# Designing a minibinder against a YbjN domain-containing protein

The target is a YbjN domain-containing protein from Cyanophyceae.

Target sequence: MDVAFPELTDYTNPMDDVETVISSLAEPDSAQVSHLDQGYLWRFRYGTAEIYVQMTGVSPDDTFTVWSSVLKLPVQGQTELYQQLLELNWATTMEARFAILNQEVVVVGTRSLLGLDPFEIARMITIAASLADLYDGELQMKFPAAG

Starting binder sequence: MPDRFHARLTEPEAEALLEFLYRLVEEDPDLSVEFEEDVIGGMYYFTLPRYLVFIRGNRRGEWVLIVFRRRR

Computed backbone of the complex, before any changes:
């Protein structure tokens, strides 16, 4: 196979930057990485929260996503929960947000790889991880399971 | 030579480092700092000649320092 290799000195290596940020935050021995098709999935524990970081590939059109499940549904008081989540999304989450995925409330932030640099990687991971750690216990205590 | 470095800092160490880095940025127009604040606290982004430096605290009074070597 004849593949031209680009100049190594000009390469951006986001996987190493992701791993550096994760290492700075993760509880001891909690970090793992897996290959997924053309991309990568990292998992680590930050305080009480389990944090996932995913890249769907290495091209500028691929996405970078940080997410954490913070509450399983259904819960008591779901109307109040949803209002509180919407209010938090306005007031506290910056580029991240609370959302619902597969019967779970998640914190999530996502963007394309285009222009992704080390500061943006640190920013996105630490914002989502901090929100998950701060709110997972509070939401679980305030909104206990419905059954 | 490592391209990347991280450490945990005490609050006095973080305050001293921030003061030092702000002074460097004030003395050299090619350097810069950006600041943001979320519900946890401040996030500091220093662009230095050979390094990108990220600093932020957590809600337990611990600080994270992350340093990336610049490619330029």
């Amino acid at each position: 196979m004849d593949v031209a290799f680009p100049e190594l000195t000009d390469y951006t290596n986001p996987m190493d930057d992701v791993e550096t940020v994760i290492s700075s935050l993760a509880e001891p021995d909690s970090a793992q990485v897996s290959h997924l098709d053309q991309g990568y999935l990292w998992r680590f524990r930050y305080g009480t929260a389990e944090i996932y970081v995913q890249m769907t590939g290495v091209s500028p059109d691929d996405t970078f996503t940080v997410w954490s499940s913070v509450l399983k549904l259904p819960v008591q008081g779901q109307t109040e929960l949803y209002q509180q989540l919407l209010e938090l999304n306005w007031a506290t989450t910056m580029e991240a947000r609370f959302a619902i995925l597969n019967q779970e409330v998640v914190v999530v932030g996502t963007r394309s790889l285009l222009g992704l640099d080390p500061f943006e990687i640190a920013r996105m991971i630490t914002i989502a991880a901090s929100l998950a750690d701060l709110y997972d216990g509070e939401l679980q205590m305030k909104f206990p399971a419905a059954g | 030579m490592p391209d990347r470095f991280h450490a945990r800092l005490t609050e006095p160490e973080a305050e001293a480092l921030l003061e030092f880095l702000y002074r460097l940025v004030e003395e050299d127009p090619d350097l810069s700092v950006e600041f943001e604040e979320d519900v946890i606290g401040g996030m500091y982004y220093f662009t230095l000649p050979r390094y990108l430096v990220f600093i932020r605290g957590n809600r337990r009074g611990e600080w994270v320092l992350i340093v990336f070597r610049r490619r330029r």

All structures and binding outcomes here are computed predictions, and none has been measured in an experiment.

## The first strand and the middle of the sheet

Round 1: What does H6I do in the binder's first strand?

Result: Predicted affinity is far lower, and the starting design stays. H6 lies against target S23 and S24, whereas the I6 variant cannot be placed on the target with confidence. A branched aliphatic side chain may suit these small polar residues less well than a flat ring with a polar edge.

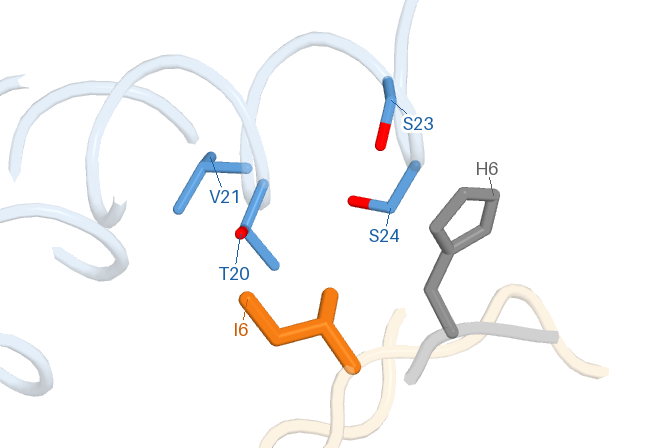
H6I is shown near target T20, V21, S23 and S24, with the old side chain in gray, the new one in orange and target residues in blue. Here and below, any dashes link polar atoms that lie close in one sampled model; the text follows the consensus of the predictions, so the two can differ.

Round 2: How does the binder respond to R56L, in its fourth strand?

Result: The swap is predicted to be strongly deleterious and is dropped. Both arginine and leucine rest against target T126. Elsewhere, binder I40 trades target L134 for I127 and L131, while binder Y45 gains a hydrogen bond to target R123 and binder E36 stops packing against it. These mixed changes do not explain so large a decline.

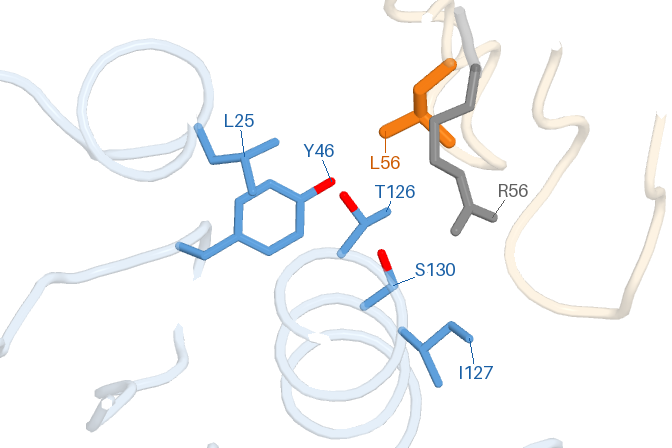
R56L is shown with target L25, Y46, T126, I127 and S130.

Round 3: What happens with M43L, in the binder's third strand?

Result: Predicted affinity falls sharply, so methionine stays. M43 reaches both M94 and I127 of the target, but leucine reaches only I127, and binder F68 loses target T20. Although both side chains are hydrophobic, the longer, more flexible methionine probably fits this surface better.

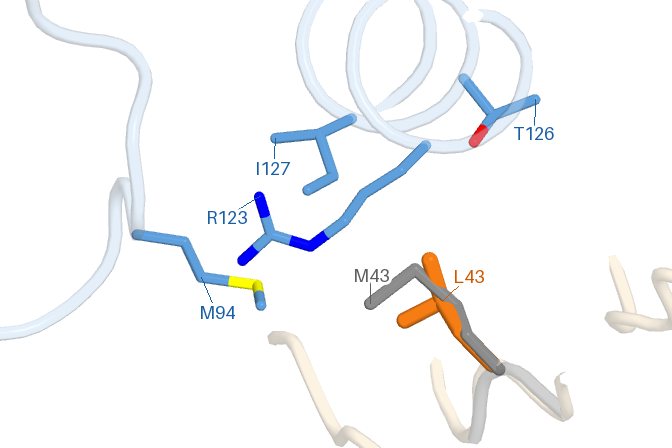
M43L is shown with target M94, R123, T126 and I127.

Round 4: What is the effect of D38N, in the binder's second strand?

Result: The swap is predicted to be beneficial and joins the best design so far. Asparagine sits against target M94, as aspartate does. Nearby, binder I40 picks up target T126 and I127 and lets go of L134, while a few packing contacts shift farther away. A plausible reason for the gain is that a neutral amide is easier than a charged carboxylate to shield from water beside a methionine.

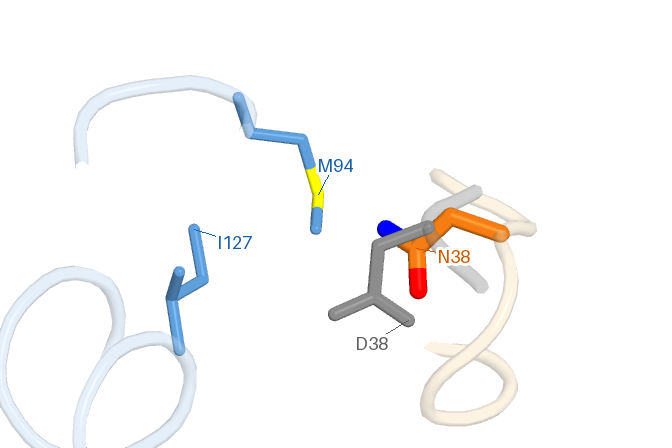
D38N is shown with target M94 and I127.

## Around target F119, R123 and P118

Round 5: What does Y45F change in the binder's third strand?

Result: It is predicted to be neutral, and tyrosine is retained. Either ring lies against target F119 and R123, which suggests that the ring does the work and the hydroxyl adds little. Binder R4 gains a hydrogen bond to the backbone of target N13, and binder F54 regains target T126, without a net benefit.

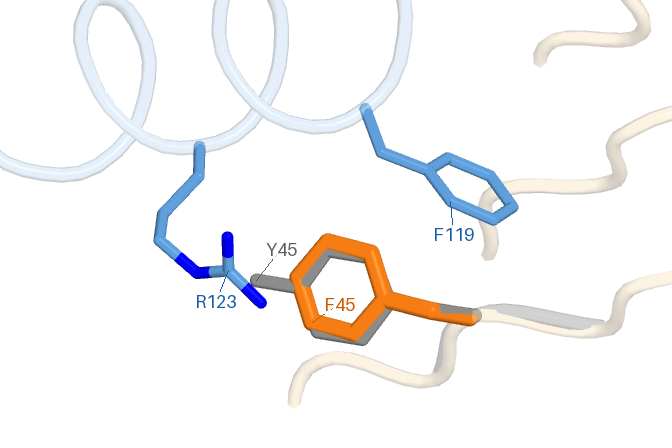
Y45F is shown with target F119 and R123.

Round 6: How do E36R and F46L fare together?

Result: The pair is predicted to be severely damaging, and neither swap is kept. Binder E36, in the second strand, forms a salt bridge with target R123, while binder F46, in the third, only grazes target F119. The variant has no reliable modelled placement. Setting an arginine opposite R123 could turn attraction into repulsion, but the simultaneous change at 46 may also contribute.

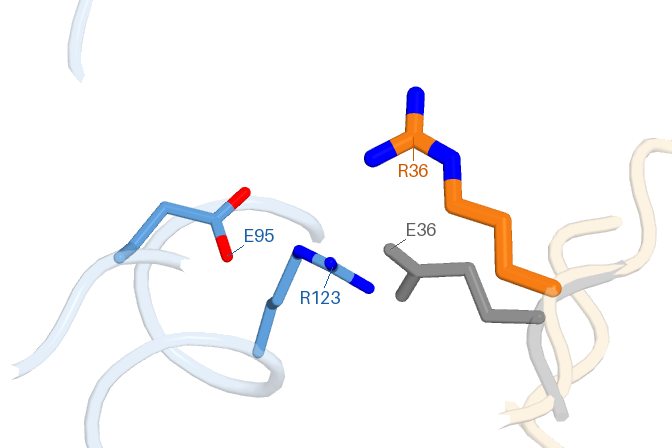
E36R is shown with target E95 and R123.

Round 7: What follows from F68D, in the binder's fifth strand?

Result: Predicted affinity is much lower, and the swap is rejected. F68 rests against target D17 and P118, but with D68 the binder's position becomes uncertain. Aspartate removes a broad nonpolar face and would put a negative charge near D17, and either could account for the loss.

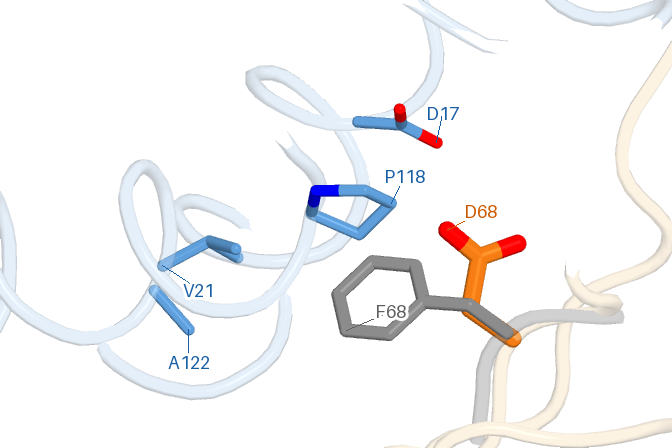
F68D is shown with target D17, V21, P118 and A122, with the variant overlaid on the earlier design's pose.

Round 8: What does M43L do now that the binder carries N38?

Result: It is again predicted to be strongly deleterious and is left out. In this design M43 lies against target T126 and I127, whereas leucine merely brushes target R123. Binder R4 also loses its salt bridge to target D16, though binder F68 gains target A122. As in round 3, leucine seems unable to match methionine's reach.

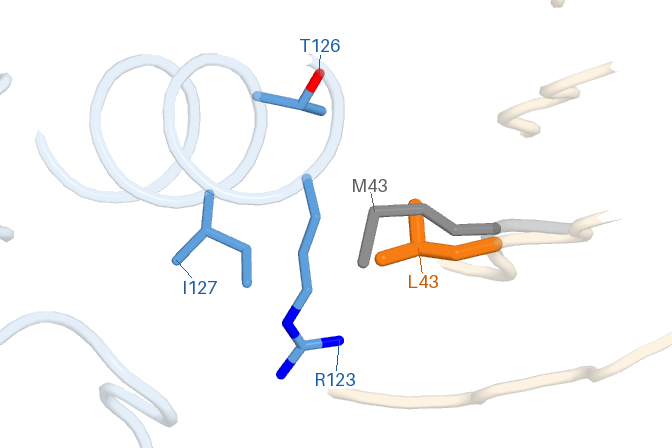
M43L is shown with target R123, T126 and I127.

## The acidic patch and the third strand

Round 9: How does R4T affect the binder's first strand?

Result: Predicted affinity is lower, so arginine stays. R4 lies along target D16, D17 and T20 and forms salt bridges with both aspartates. Threonine keeps only T20, to which it makes a hydrogen bond. That bond, and a new contact between binder F68 and target V21, apparently cannot replace the charge pairing.

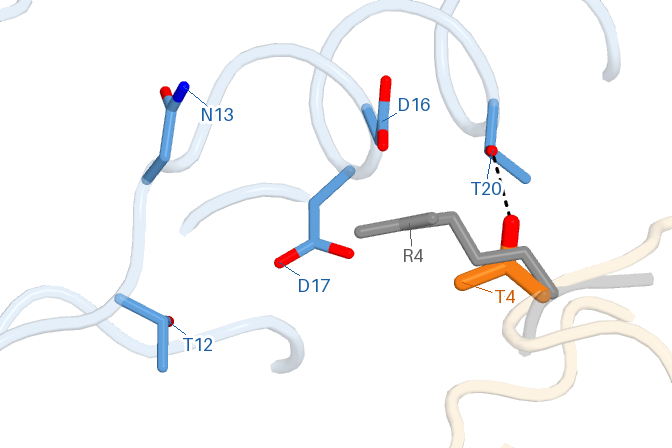
R4T is shown with target T12, N13, D16, D17 and T20.

Round 10: What comes of T47V, in the binder's third strand?

Result: The swap is predicted to be tolerated, with no real gain, and is not adopted. Threonine and valine have similar shapes, and each makes only glancing contact with target F119. Exchanging a hydroxyl for a methyl seems to matter little at this fringe.

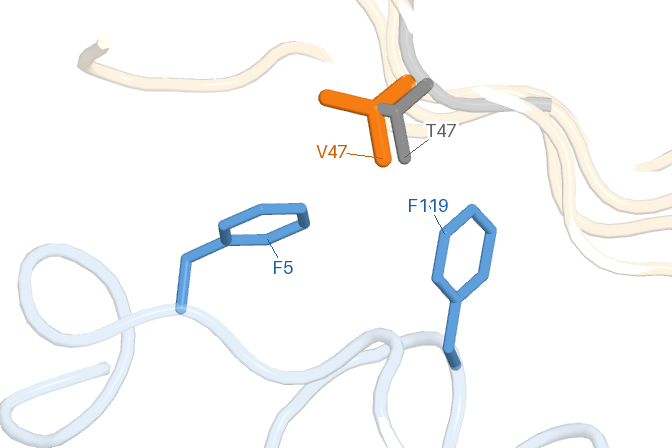
T47V is shown with target F5 and F119.

Round 11: And what of F46V, next door in the binder?

Result: This swap is predicted to be deleterious and is discarded. Both side chains just skim target F119, yet binder E36 stops packing against target R123 and binder M43 loses target I127, while binder F68 gains target V21. The large ring may support the binder's own fold and so position its neighbours, which would also fit round 6.

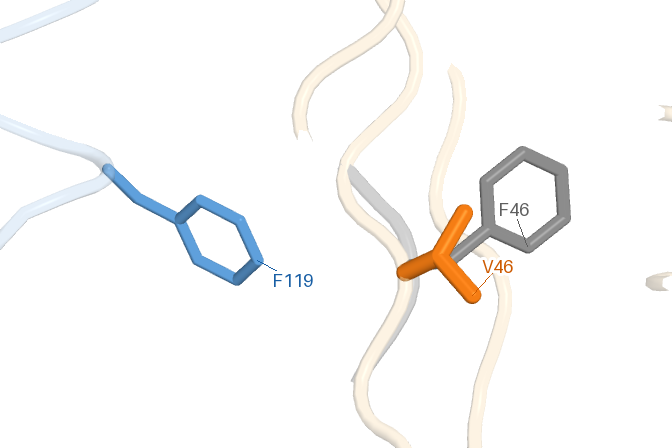
F46V is shown with target F119.

Round 12: How does the binder take M43H?

Result: Predicted affinity drops steeply, and M43 remains. Histidine has only a faint hold on target T126 and I127, where methionine fits snugly, and binder I40 loses T126 too. Together with the leucine results, this suggests that the site needs a side chain that is long and flexible as well as nonpolar.

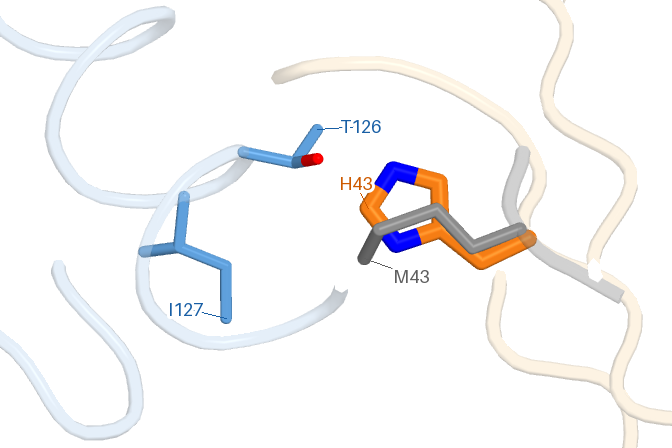
M43H is shown with target T126 and I127.

Round 13: What do R4E and R71H do in combination?

Result: They are predicted to be damaging, and both are dropped. Binder E4 hydrogen-bonds to target T20, but it forfeits both salt bridges and puts a negative charge close to target D17. In a binder loop, R71 grazes target D10 and Y11, while H71 makes no lasting contact. The charge reversal is a likely cause, in line with round 9, but the two swaps are not separated.

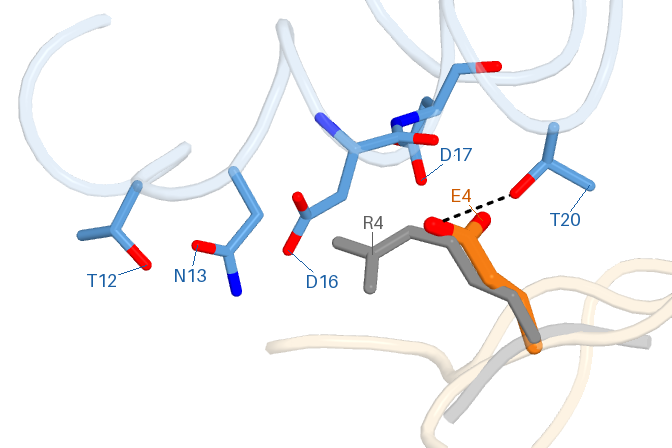
R4E is shown with target T12, N13, D16, D17 and T20.

## Beside target T126 and the T20–S24 helix

Round 14: What does R56K do in the binder's fourth strand?

Result: Predicted affinity is lower, and arginine is retained. In the best design so far, R56 rests against target T126 and hydrogen-bonds to target Y46. Lysine keeps the charge and the T126 contact but lacks that bond, and binder F54 takes over from I40 at T126. Positive charge alone does not appear to reproduce what arginine supplies here.

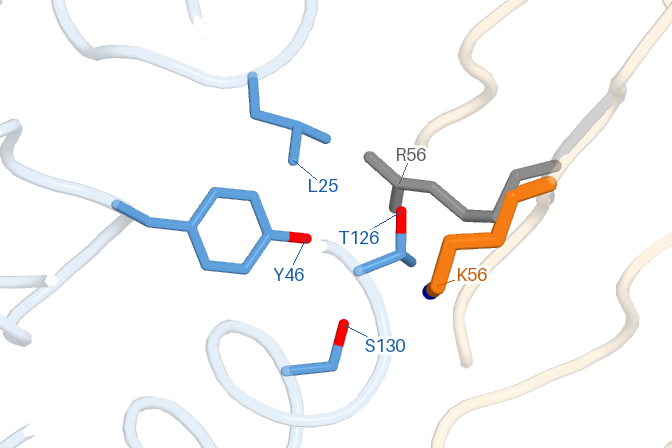
R56K is shown with target L25, Y46, T126 and S130.

Round 15: What is the outcome of H6Y, in the binder's first strand?

Result: It is predicted to be advantageous and is carried forward alongside N38. Tyrosine covers the same target residues as histidine does in this design: T20, S23 and S24. Its neighbours gain hydrogen bonds to the target backbone, binder R4 to N13 and binder R8 to S23. The larger ring may seat the strand more firmly, and the contrast with isoleucine suggests a preference for aromatic side chains.

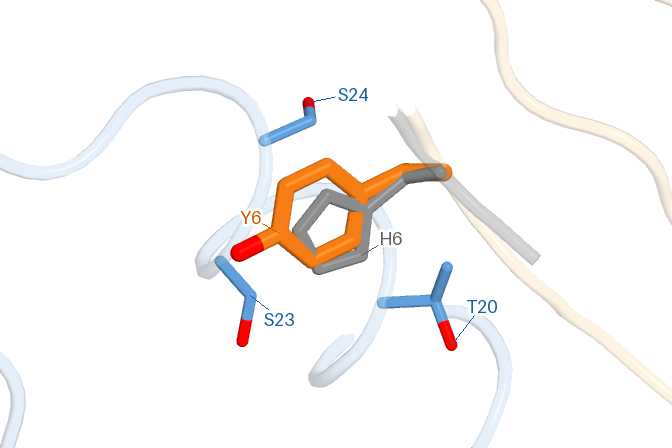
H6Y is shown with target T20, S23 and S24.

## The binder's loops and fourth strand

Round 16: What does L31F do in a binder loop?

Result: Predicted affinity is essentially unchanged, and leucine stays. Neither side chain stays in touch with the target, so the added bulk presumably has no way to help the interface.

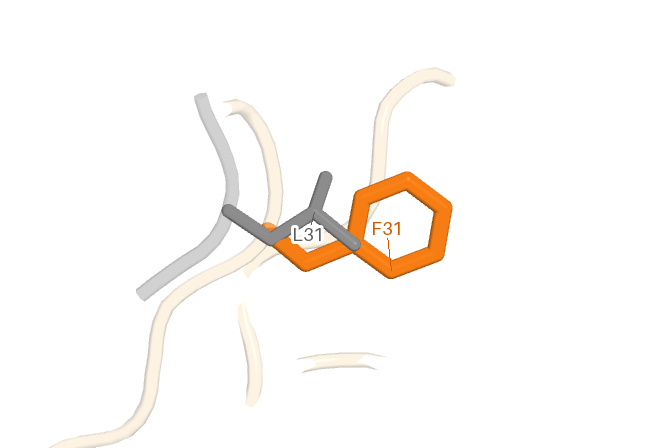
L31F is shown with no target residue near enough to be drawn.

Round 17: How does R56F fare in the binder that carries N38 and Y6?

Result: The swap is predicted to be highly damaging and is set aside. Phenylalanine keeps target T126 but cannot hydrogen-bond to target Y46. The two backbone hydrogen bonds gained in round 15 also vanish, although binder R8 finds the backbone of target L25 and binder F68 reaches target A122. The lost bonds may contribute, suggesting an effect that spreads across the interface.

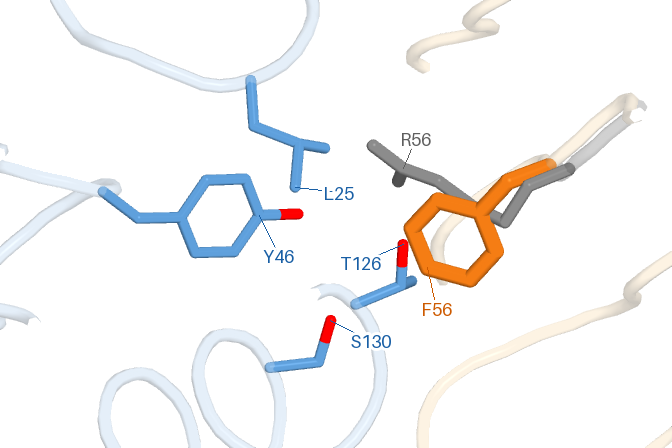
R56F is shown with target L25, Y46, T126 and S130.

Round 18: What happens with R71Y, in a loop near the binder's C-terminus?

Result: Predicted affinity is lower, so the swap is not kept. R71 only brushes target T12, whereas tyrosine settles against target D10 and T12, and binder I40 gains target M94. The added contacts do not explain the decline. Losing a positive charge near an acidic stretch of the target is one possibility, and would fit round 13.

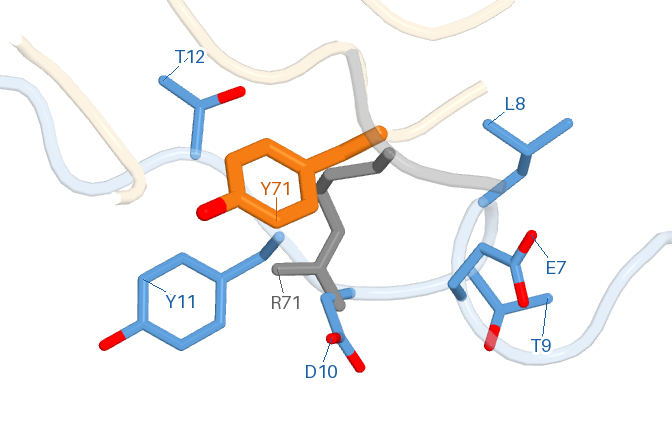
R71Y is shown with target E7, L8, T9, D10, Y11 and T12.

Round 19: What do G42R and R56F do together?

Result: The pair is predicted to be beneficial, and both swaps enter the best design so far. Binder position 42, in the third strand, makes no persistent target contact as glycine or arginine. F56 again keeps target T126 and lacks the bond to Y46. Binder F54, V64 and F68 gain target T126, S24 and V21 respectively, while binder E36 packs less against target R123.

The only difference from round 17 is G42R, so that swap reverses the predicted outcome when F56 is present. It may stiffen the strand or restore the lost positive charge, but its own contacts offer no explanation. G42R is not tried alone, so whether F56 adds anything remains open.

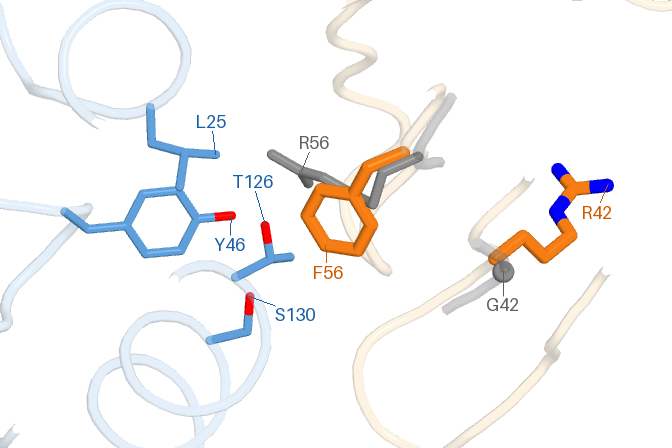
R56F and G42R are shown with target L25, Y46, T126 and S130.

## What the target wants from a binder

The best design overall carries H6Y, D38N, G42R and R56F. Its predicted affinity is far higher than that of the starting design, and its interface is modelled with confidence.

Final binder sequence: MPDRFYARLTEPEAEALLEFLYRLVEEDPDLSVEFEENVIGRMYYFTLPRYLVFIFGNRRGEWVLIVFRRRR

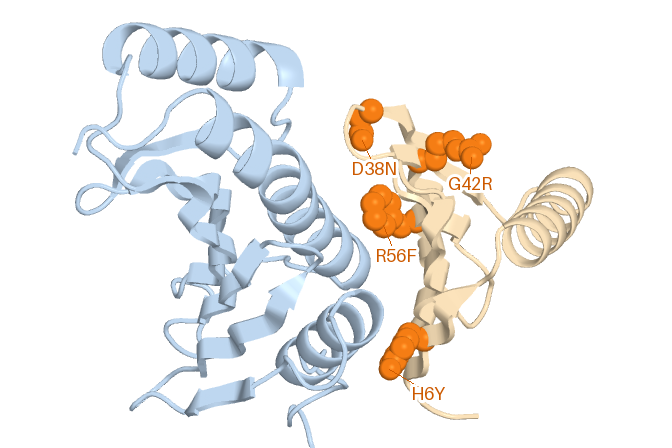
The final complex is shown with the target in pale blue, the binder in pale orange and the side chains that differ from the start as orange spheres.

Along the binder's first strand, the predictions favor arginine at 4 to pair with target D16 and D17, and tyrosine at 6 to cover target T20, S23 and S24. Binder R8, which is never varied, adds hydrogen bonds to the target backbone.

In the centre, they favor flexible methionine at 43 near target T126, neutral asparagine at 38 beside target M94, and aromatic rings at 45 against target F119 and R123 and at 68 against target V21 and P118. Binder I40, L52, F54 and I66 supply further hydrophobic packing, and binder E36 and R60 form salt bridges with target R123 and D133, though none of these is tested alone. At binder position 56, they favor arginine, or phenylalanine when accompanied by R42.

The predictions argue against placing like charges together, as with acidic side chains near target D17 or, less certainly, arginine opposite target R123. They also disfavor isoleucine at binder position 6, leucine or histidine at 43, a smaller side chain at 46 and tyrosine at 71, where more contact comes with lower predicted affinity.